# Editing a nanobody against Cmr5

The target was the CRISPR type III-B/RAMP module-associated protein Cmr5, from Alphaproteobacteria.

Target sequence: MSPRSLDQERARHALDQIRILEQRGTPGKYVSYVKALPAAILANGLGQALATELATQDAAHKKLVEQVTDWLRQAPSSPFSQCMTPKDLLESIFQSDQRAYVWAQAEAIAYIGWLKKLAVAFLDGPASENTKAAGDGG

Starting nanobody, numbered sequentially along the chain: EVQLVESGGGLVQTGDSLRLSCAASGSTGTIKLSAWFRQAPGKQRELVARVAEDGTTNYADFAKVRFTISRDTAKQTVYLQMSSLRPEDTAVYYCAVYVNGQAYWGQGTQVTVSS

Every structure here was computed, as was every verdict on whether an edit strengthened, weakened or preserved binding; nothing was measured.

## Y98F

With Y98F, the binder was predicted to grip the target far worse. Tyr98, in CDR3, had hydrogen-bonded to the target's Glu66 and rested against Thr85. Phenylalanine keeps the ring but lacks the hydroxyl, so it may have left an aromatic group beside a carboxylate with nothing to offer it. The mutant could not be placed reliably on the target.

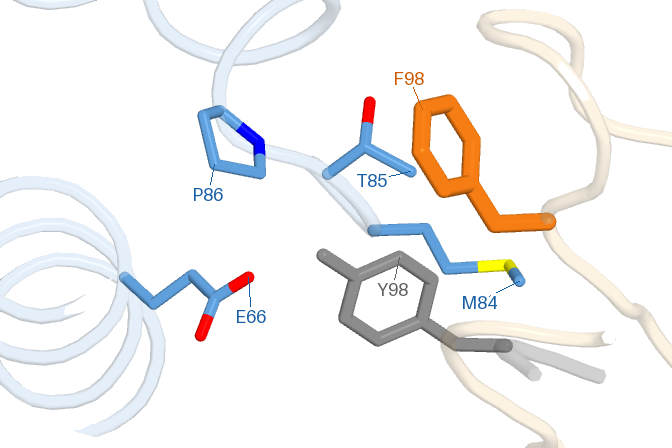
Y98F near target Glu66, Met84, Thr85 and Pro86, with the old side chain gray, the new one orange and target residues blue. The close-ups each come from a single predicted structure, whose polar contacts are dashed; some don't hold up in repeat predictions, and the text doesn't count them.

## E53L and D54T

Once E53L and D54T were present, the predicted hold loosened drastically. Both edits removed acids from CDR2, and the mutant found no dependable binding position. Neither acid had touched the target consistently in the parent, so the contacts did not explain the loss.

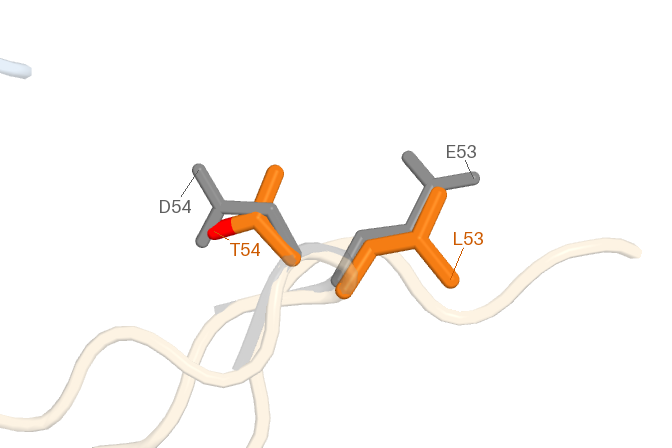
E53L and D54T laid onto the parent's pose, with no target residue near enough to draw.

## A52S and E53L

Set against the parent, the A52S and E53L mutant was far inferior in predicted binding. It added a hydroxyl and traded a charge for a hydrophobe at adjacent CDR2 positions, neither previously in steady contact. No convincing complex emerged, and the edits' effects could not be separated.

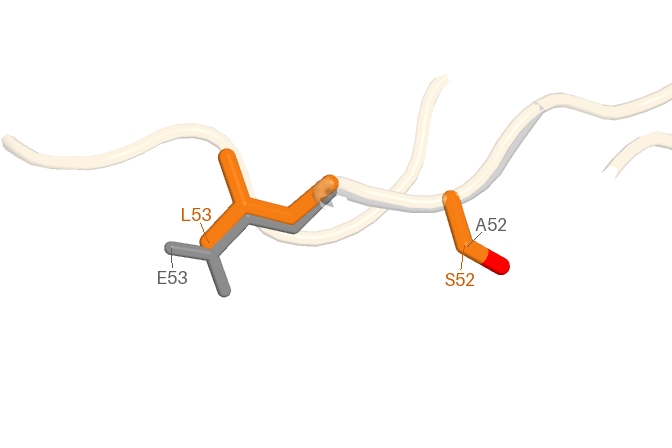
A52S and E53L overlaid on the parent's pose, with no target residue in range.

## S34P and E53L

Predicted affinity with S34P and E53L was severely compromised, and the placement became uncertain. Ser34, in CDR1, had made no lasting target contact, though proline there could have distorted the backbone. All three mutants containing E53L had fared badly, which cast suspicion on that edit without isolating it.

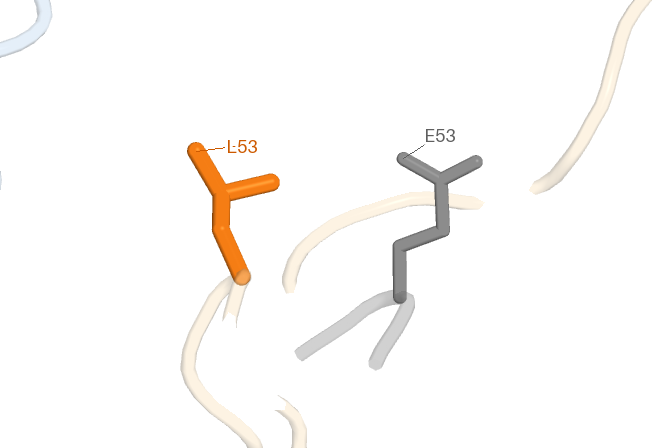
E53L superposed on the parent's pose, with no target residue close by.

## A52S and G101L

When the binder took on A52S and G101L, the result was a predicted improvement in binding. Gly101, in CDR3, had only grazed the target's Lys62, whereas leucine lay against both Lys62 and Glu66. Those helical residues are charged at their tips, but their hydrocarbon stems can support a nonpolar side chain. Ser52, like the alanine before it, made no steady contact. Leucine therefore seemed the likelier contributor, although it was not tested alone. This mutant became the parent.

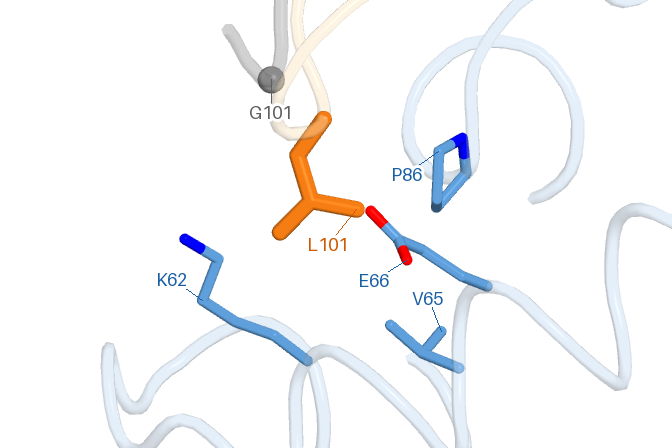
G101L beside target Lys62, Val65, Glu66 and Pro86.

## R50E and Y98S

If I had to sum up the prediction for R50E and Y98S, it would be "much worse". Arg50, in CDR2, had hydrogen-bonded to the backbone of the target's Ser81 and lain against Arg73 despite their like charges. Glutamate might seem a better partner for Arg73, but it cannot donate that bond. Serine, meanwhile, gave up most of the bulk that Tyr98 had set against Glu66, Thr85 and Pro86. Either loss might explain why no reliable complex was obtained.

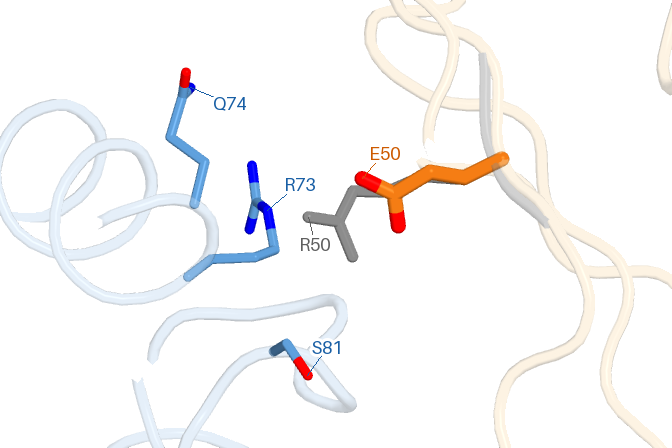
R50E on the parent's pose, near target Arg73, Gln74 and Ser81.

## K32E and L101N

Carrying K32E and L101N, the binder was expected to grip much more weakly. Lys32, in CDR1, had sat near the target's Lys63, so reversing its charge could have relieved a repulsion, though it also added an acid near Glu66. Asparagine replaced the leucine resting on Lys62 and Glu66 with a polar group, plausibly a poor match for their stems. The mutant had no settled position from which to tell these effects apart.

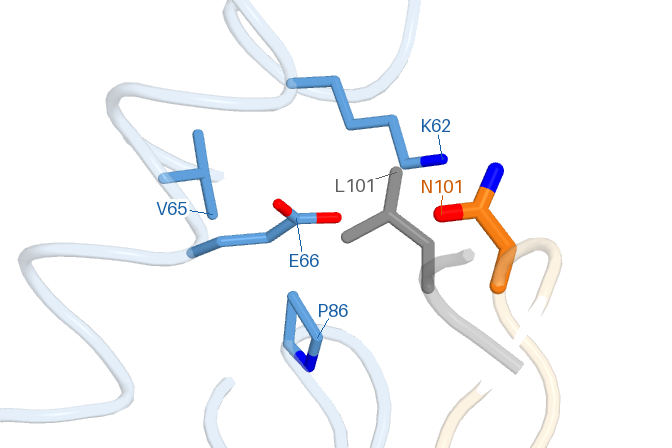
L101N with target Lys62, Val65, Glu66 and Pro86.

## Y98W

With Y98W in place, the modelled hold slackened sharply. Tyrosine had fitted against the target's Glu66, Thr85 and Pro86 while hydrogen-bonding to Glu66. Tryptophan is broader and carries its donor elsewhere, so it may have crowded the site without restoring that bond. Its own contacts could not be assigned with confidence.

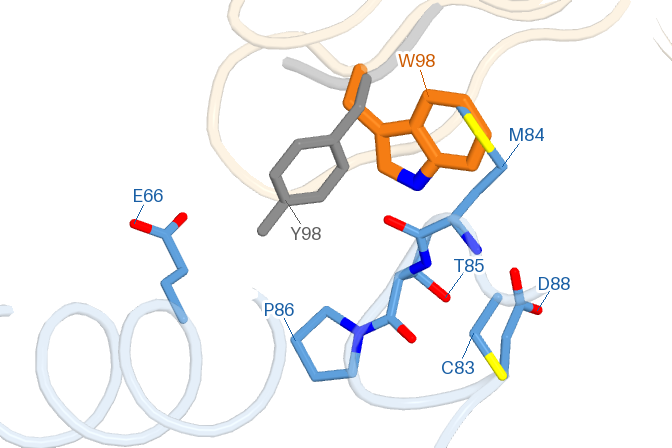
Y98W on the parent's pose, among target residues including Glu66, Met84, Thr85 and Pro86.

## R50S and Y98W

Compared with the parent, the R50S and Y98W mutant came out far behind in computed binding and lacked a trustworthy placement. Serine removed the like charge near the target's Arg73, but was probably too short to reach the Ser81 backbone. Since Y98W was already damaging alone, this showed only that R50S did not rescue it.

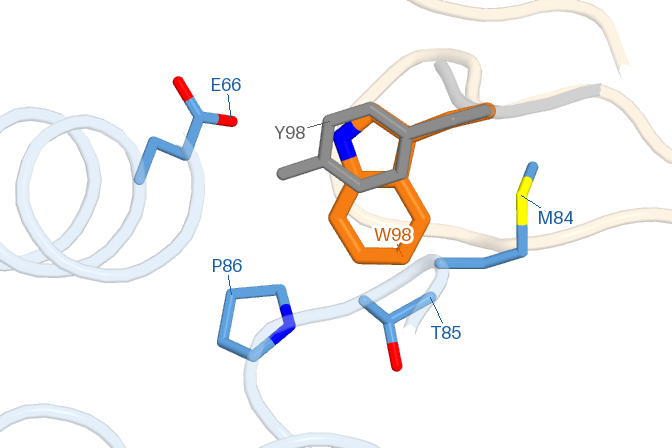
Y98W from this pair, laid onto the parent's pose near target Glu66, Met84, Thr85 and Pro86.

## L33V and N100F

For L33V and N100F, expected affinity was badly impaired. Leu33, in CDR1, had touched both Arg73 and Met84 of the target, a span that the shorter valine might not cover. Phenylalanine put a large ring at a CDR3 position where Asn100 had made no steady contact. The complex was too uncertain to show which mattered.

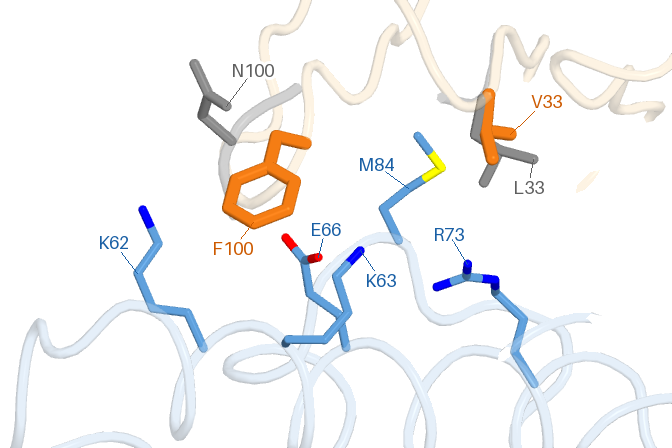
L33V and N100F on the parent's pose, with target Lys62, Lys63, Glu66, Arg73 and Met84.

## L33K and A103E

Giving the binder L33K and A103E brought a large predicted loss of binding, with no clear docking position. Leu33 and CDR3's Ala103 had both contacted Met84, which sits in a target loop. The edits put charges on either side of that hydrophobic residue, and the lysine also faced the target's Arg73. I suspected that these charges were too costly to bury.

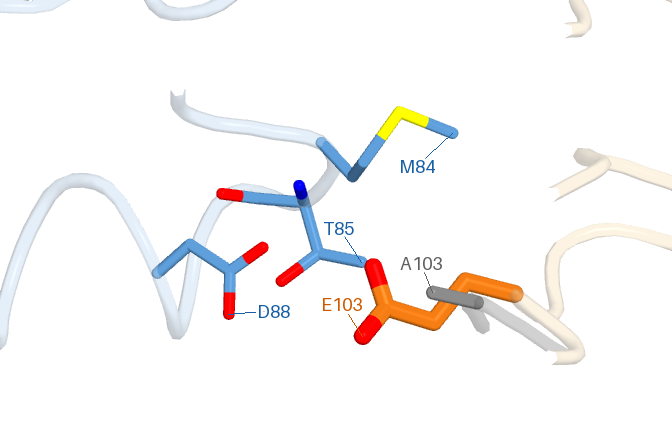
A103E overlaid on the parent's pose, near target Met84, Thr85 and Asp88.

## Y98L

In a word, the prediction for Y98L was "better". Leucine gave up tyrosine's hydrogen bond to the target's Glu66 and its contact with Pro86, kept Thr85, and gained Met84. The hydrogen bond was thus dispensable in this parent, and its loss alone was an unlikely account of Y98F. A compact aliphatic side chain apparently nestled against Met84 in a way the rigid rings could not, although phenylalanine had been tried before Leu101 was present. Y98L was carried forward.

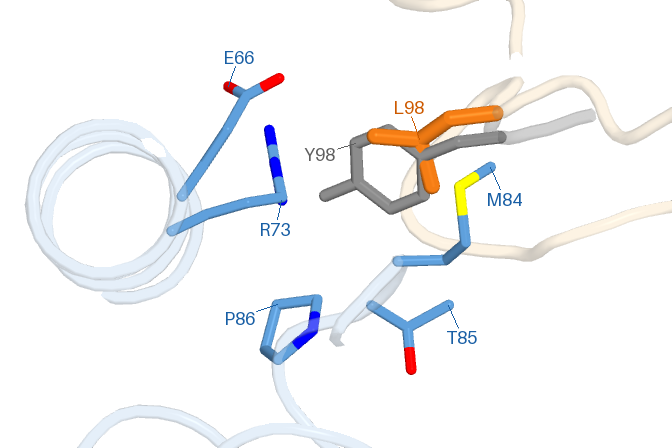
Y98L among target Glu66, Arg73, Met84, Thr85 and Pro86.

## E53L

With E53L alone, the binder's predicted grip was far poorer. In this parent, Glu53 just brushed Arg24 on a target helix, and leucine made no steady contact. Losing an attraction between opposite charges could have contributed, though so light a contact hardly explained so large a drop. The result did suggest that E53L had weighed on the three earlier pairs containing it.

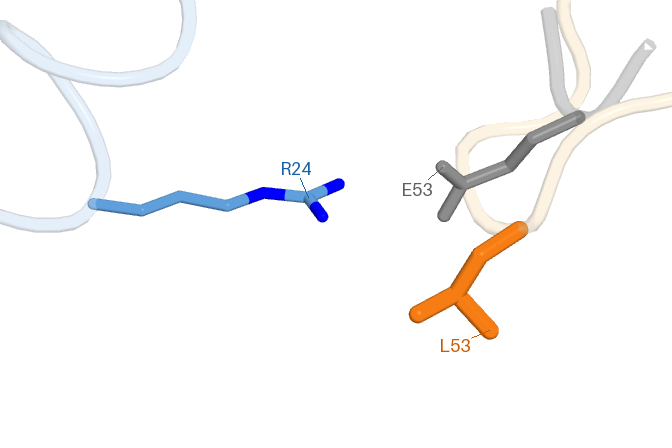
E53L near target Arg24.

## L33G and Q102E

With L33G and Q102E present, the computed hold weakened greatly, and the binder's position was left unresolved. Glycine removed the whole side chain that had linked the target's Arg73 and Met84. In CDR3, Gln102 had only skimmed Thr85, so the deleted leucine seemed the more probable cause, though the added charge could not be excluded.

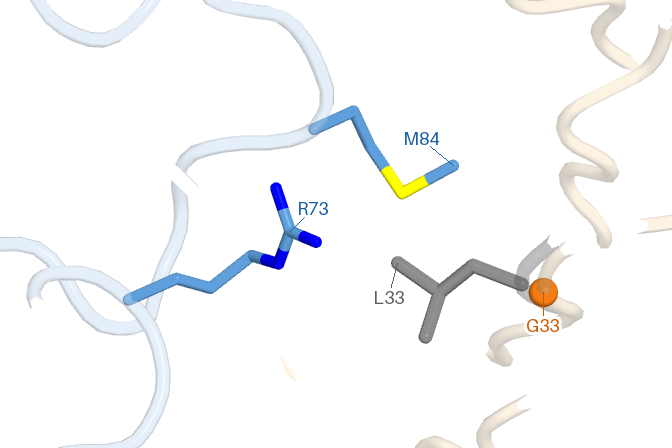
L33G on the parent's pose, beside target Arg73 and Met84.

## V97M and L101I

Against the parent, the V97M and L101I mutant was predicted to bind far less well and gave no credible complex. Both CDR3 edits kept a hydrophobic side chain but changed its shape. Val97 had scarcely touched the target's Met84, and a longer residue may have disturbed the loop's base. Isoleucine branches nearer the backbone than leucine and may have fitted less well against Lys62, Glu66 and Pro86.

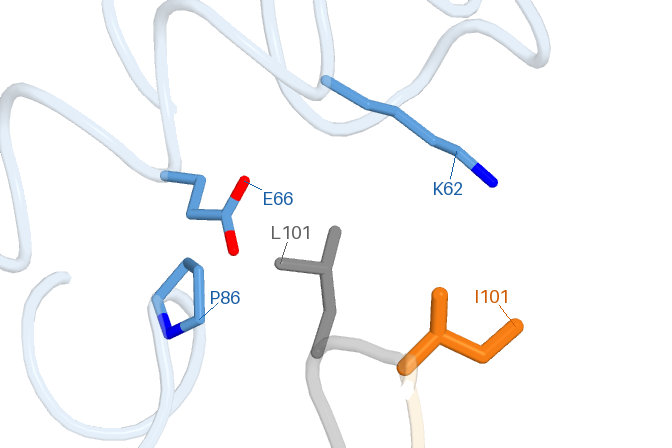
L101I superposed on the parent's pose, with target Lys62, Glu66 and Pro86.

## L33P and L101F

Modelled affinity for L33P and L101F was heavily reduced, with no reliable placement. Two contacting leucines went at once. Proline would constrain CDR1 and lose reach toward the target's Arg73 and Met84, while phenylalanine may have been too bulky for the patch at Lys62, Glu66 and Pro86. Neither could be blamed individually.

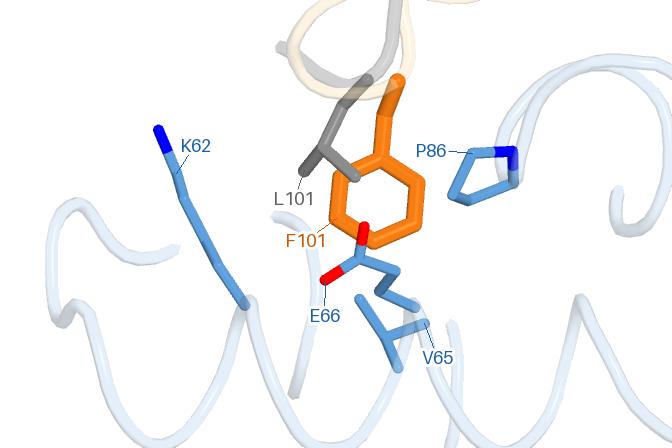
L101F on the parent's pose, near target Lys62, Val65, Glu66 and Pro86.

## V97Q

Introducing V97Q led to a steep fall in predicted binding and left the binding position in doubt. Valine's slight contact with the target's Met84 did not account for this. Taken with the V97M pair, it suggested a structural role, with a small, branched residue supporting the base of CDR3.

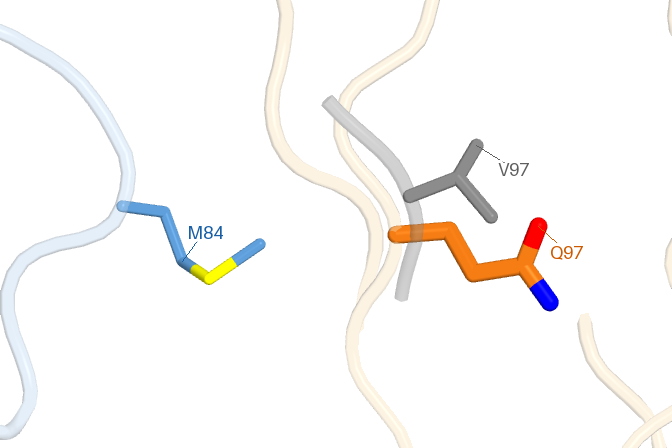
V97Q near target Met84.

## D54T and T57I

My one-word summary of the prediction for D54T and T57I would be "better". In CDR2, Asp54 had made no steady contact, whereas threonine lay against Ile20 on a target helix. Its methyl group suits that hydrophobic neighbor, and shedding a negative charge near the target's Asp16 may also have helped. Position 57 had no steady contact before or after, although an indirect contribution remained possible. Both edits were kept, so D54T's earlier poor showing may have reflected its partner, E53L.

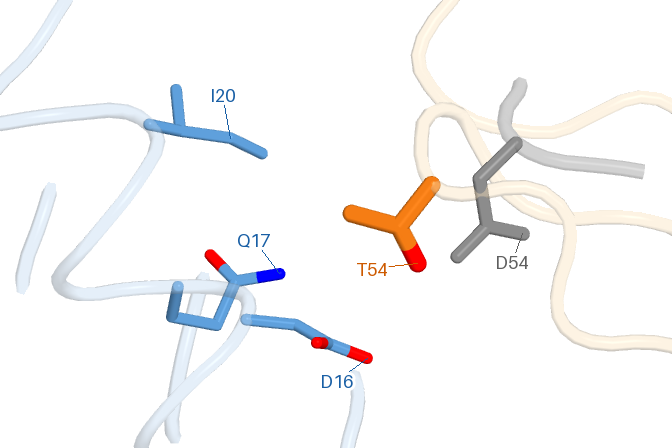
D54T beside target Asp16, Gln17 and Ile20.

## The resulting design

The best design combined A52S, D54T, T57I, Y98L and G101L. It was predicted to bind far better than the starting nanobody, though its modelled interface was only moderately confident.

Final sequence: EVQLVESGGGLVQTGDSLRLSCAASGSTGTIKLSAWFRQAPGKQRELVARVSETGTINYADFAKVRFTISRDTAKQTVYLQMSSLRPEDTAVYYCAVLVNLQAYWGQGTQVTVSS

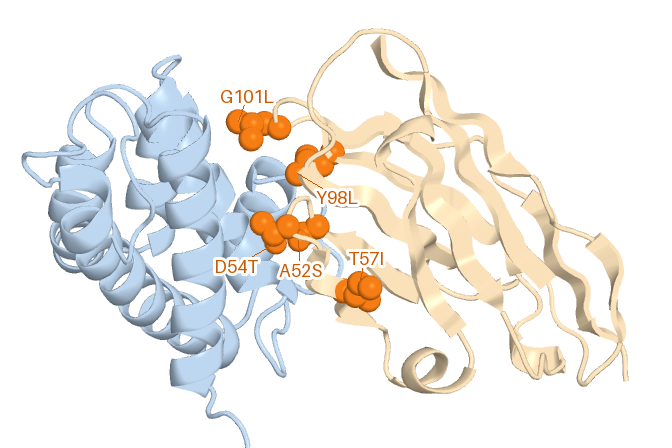
The whole final complex, with the target pale blue, the binder pale orange and side chains that differ from the start as orange spheres.

## What this target wants from a binder

Above all, the predictions favored a nonpolar pocket around the target's Met84. The binder built it from Leu33, Ala96, Leu98 and Ala103, together with framework Phe37 and Trp105. Leucine was the best residue tried at 98, and it was also favored at 101, against the target's Lys62, Glu66 and Pro86.

Polar contacts flanked this core. The binder's Arg50 hydrogen-bonded to the backbone of the target's Arg73 and Ser81, and Leu47 made a backbone hydrogen bond to Gln82. In the final model, Glu53 formed a salt bridge with the target's Arg24, while the small, uncharged Thr54 met Ile20.

The clearest things to avoid, each predicted to be harmful as a single edit, were leucine at 53, glutamine at 97, and phenylalanine or tryptophan at 98. Paired edits gave weaker warnings against replacing Leu33, Arg50 or Leu101, and against placing charges around the target's Met84. Neither mutant that reversed a binder charge to ease an apparent repulsion improved predicted binding, though each carried a second edit.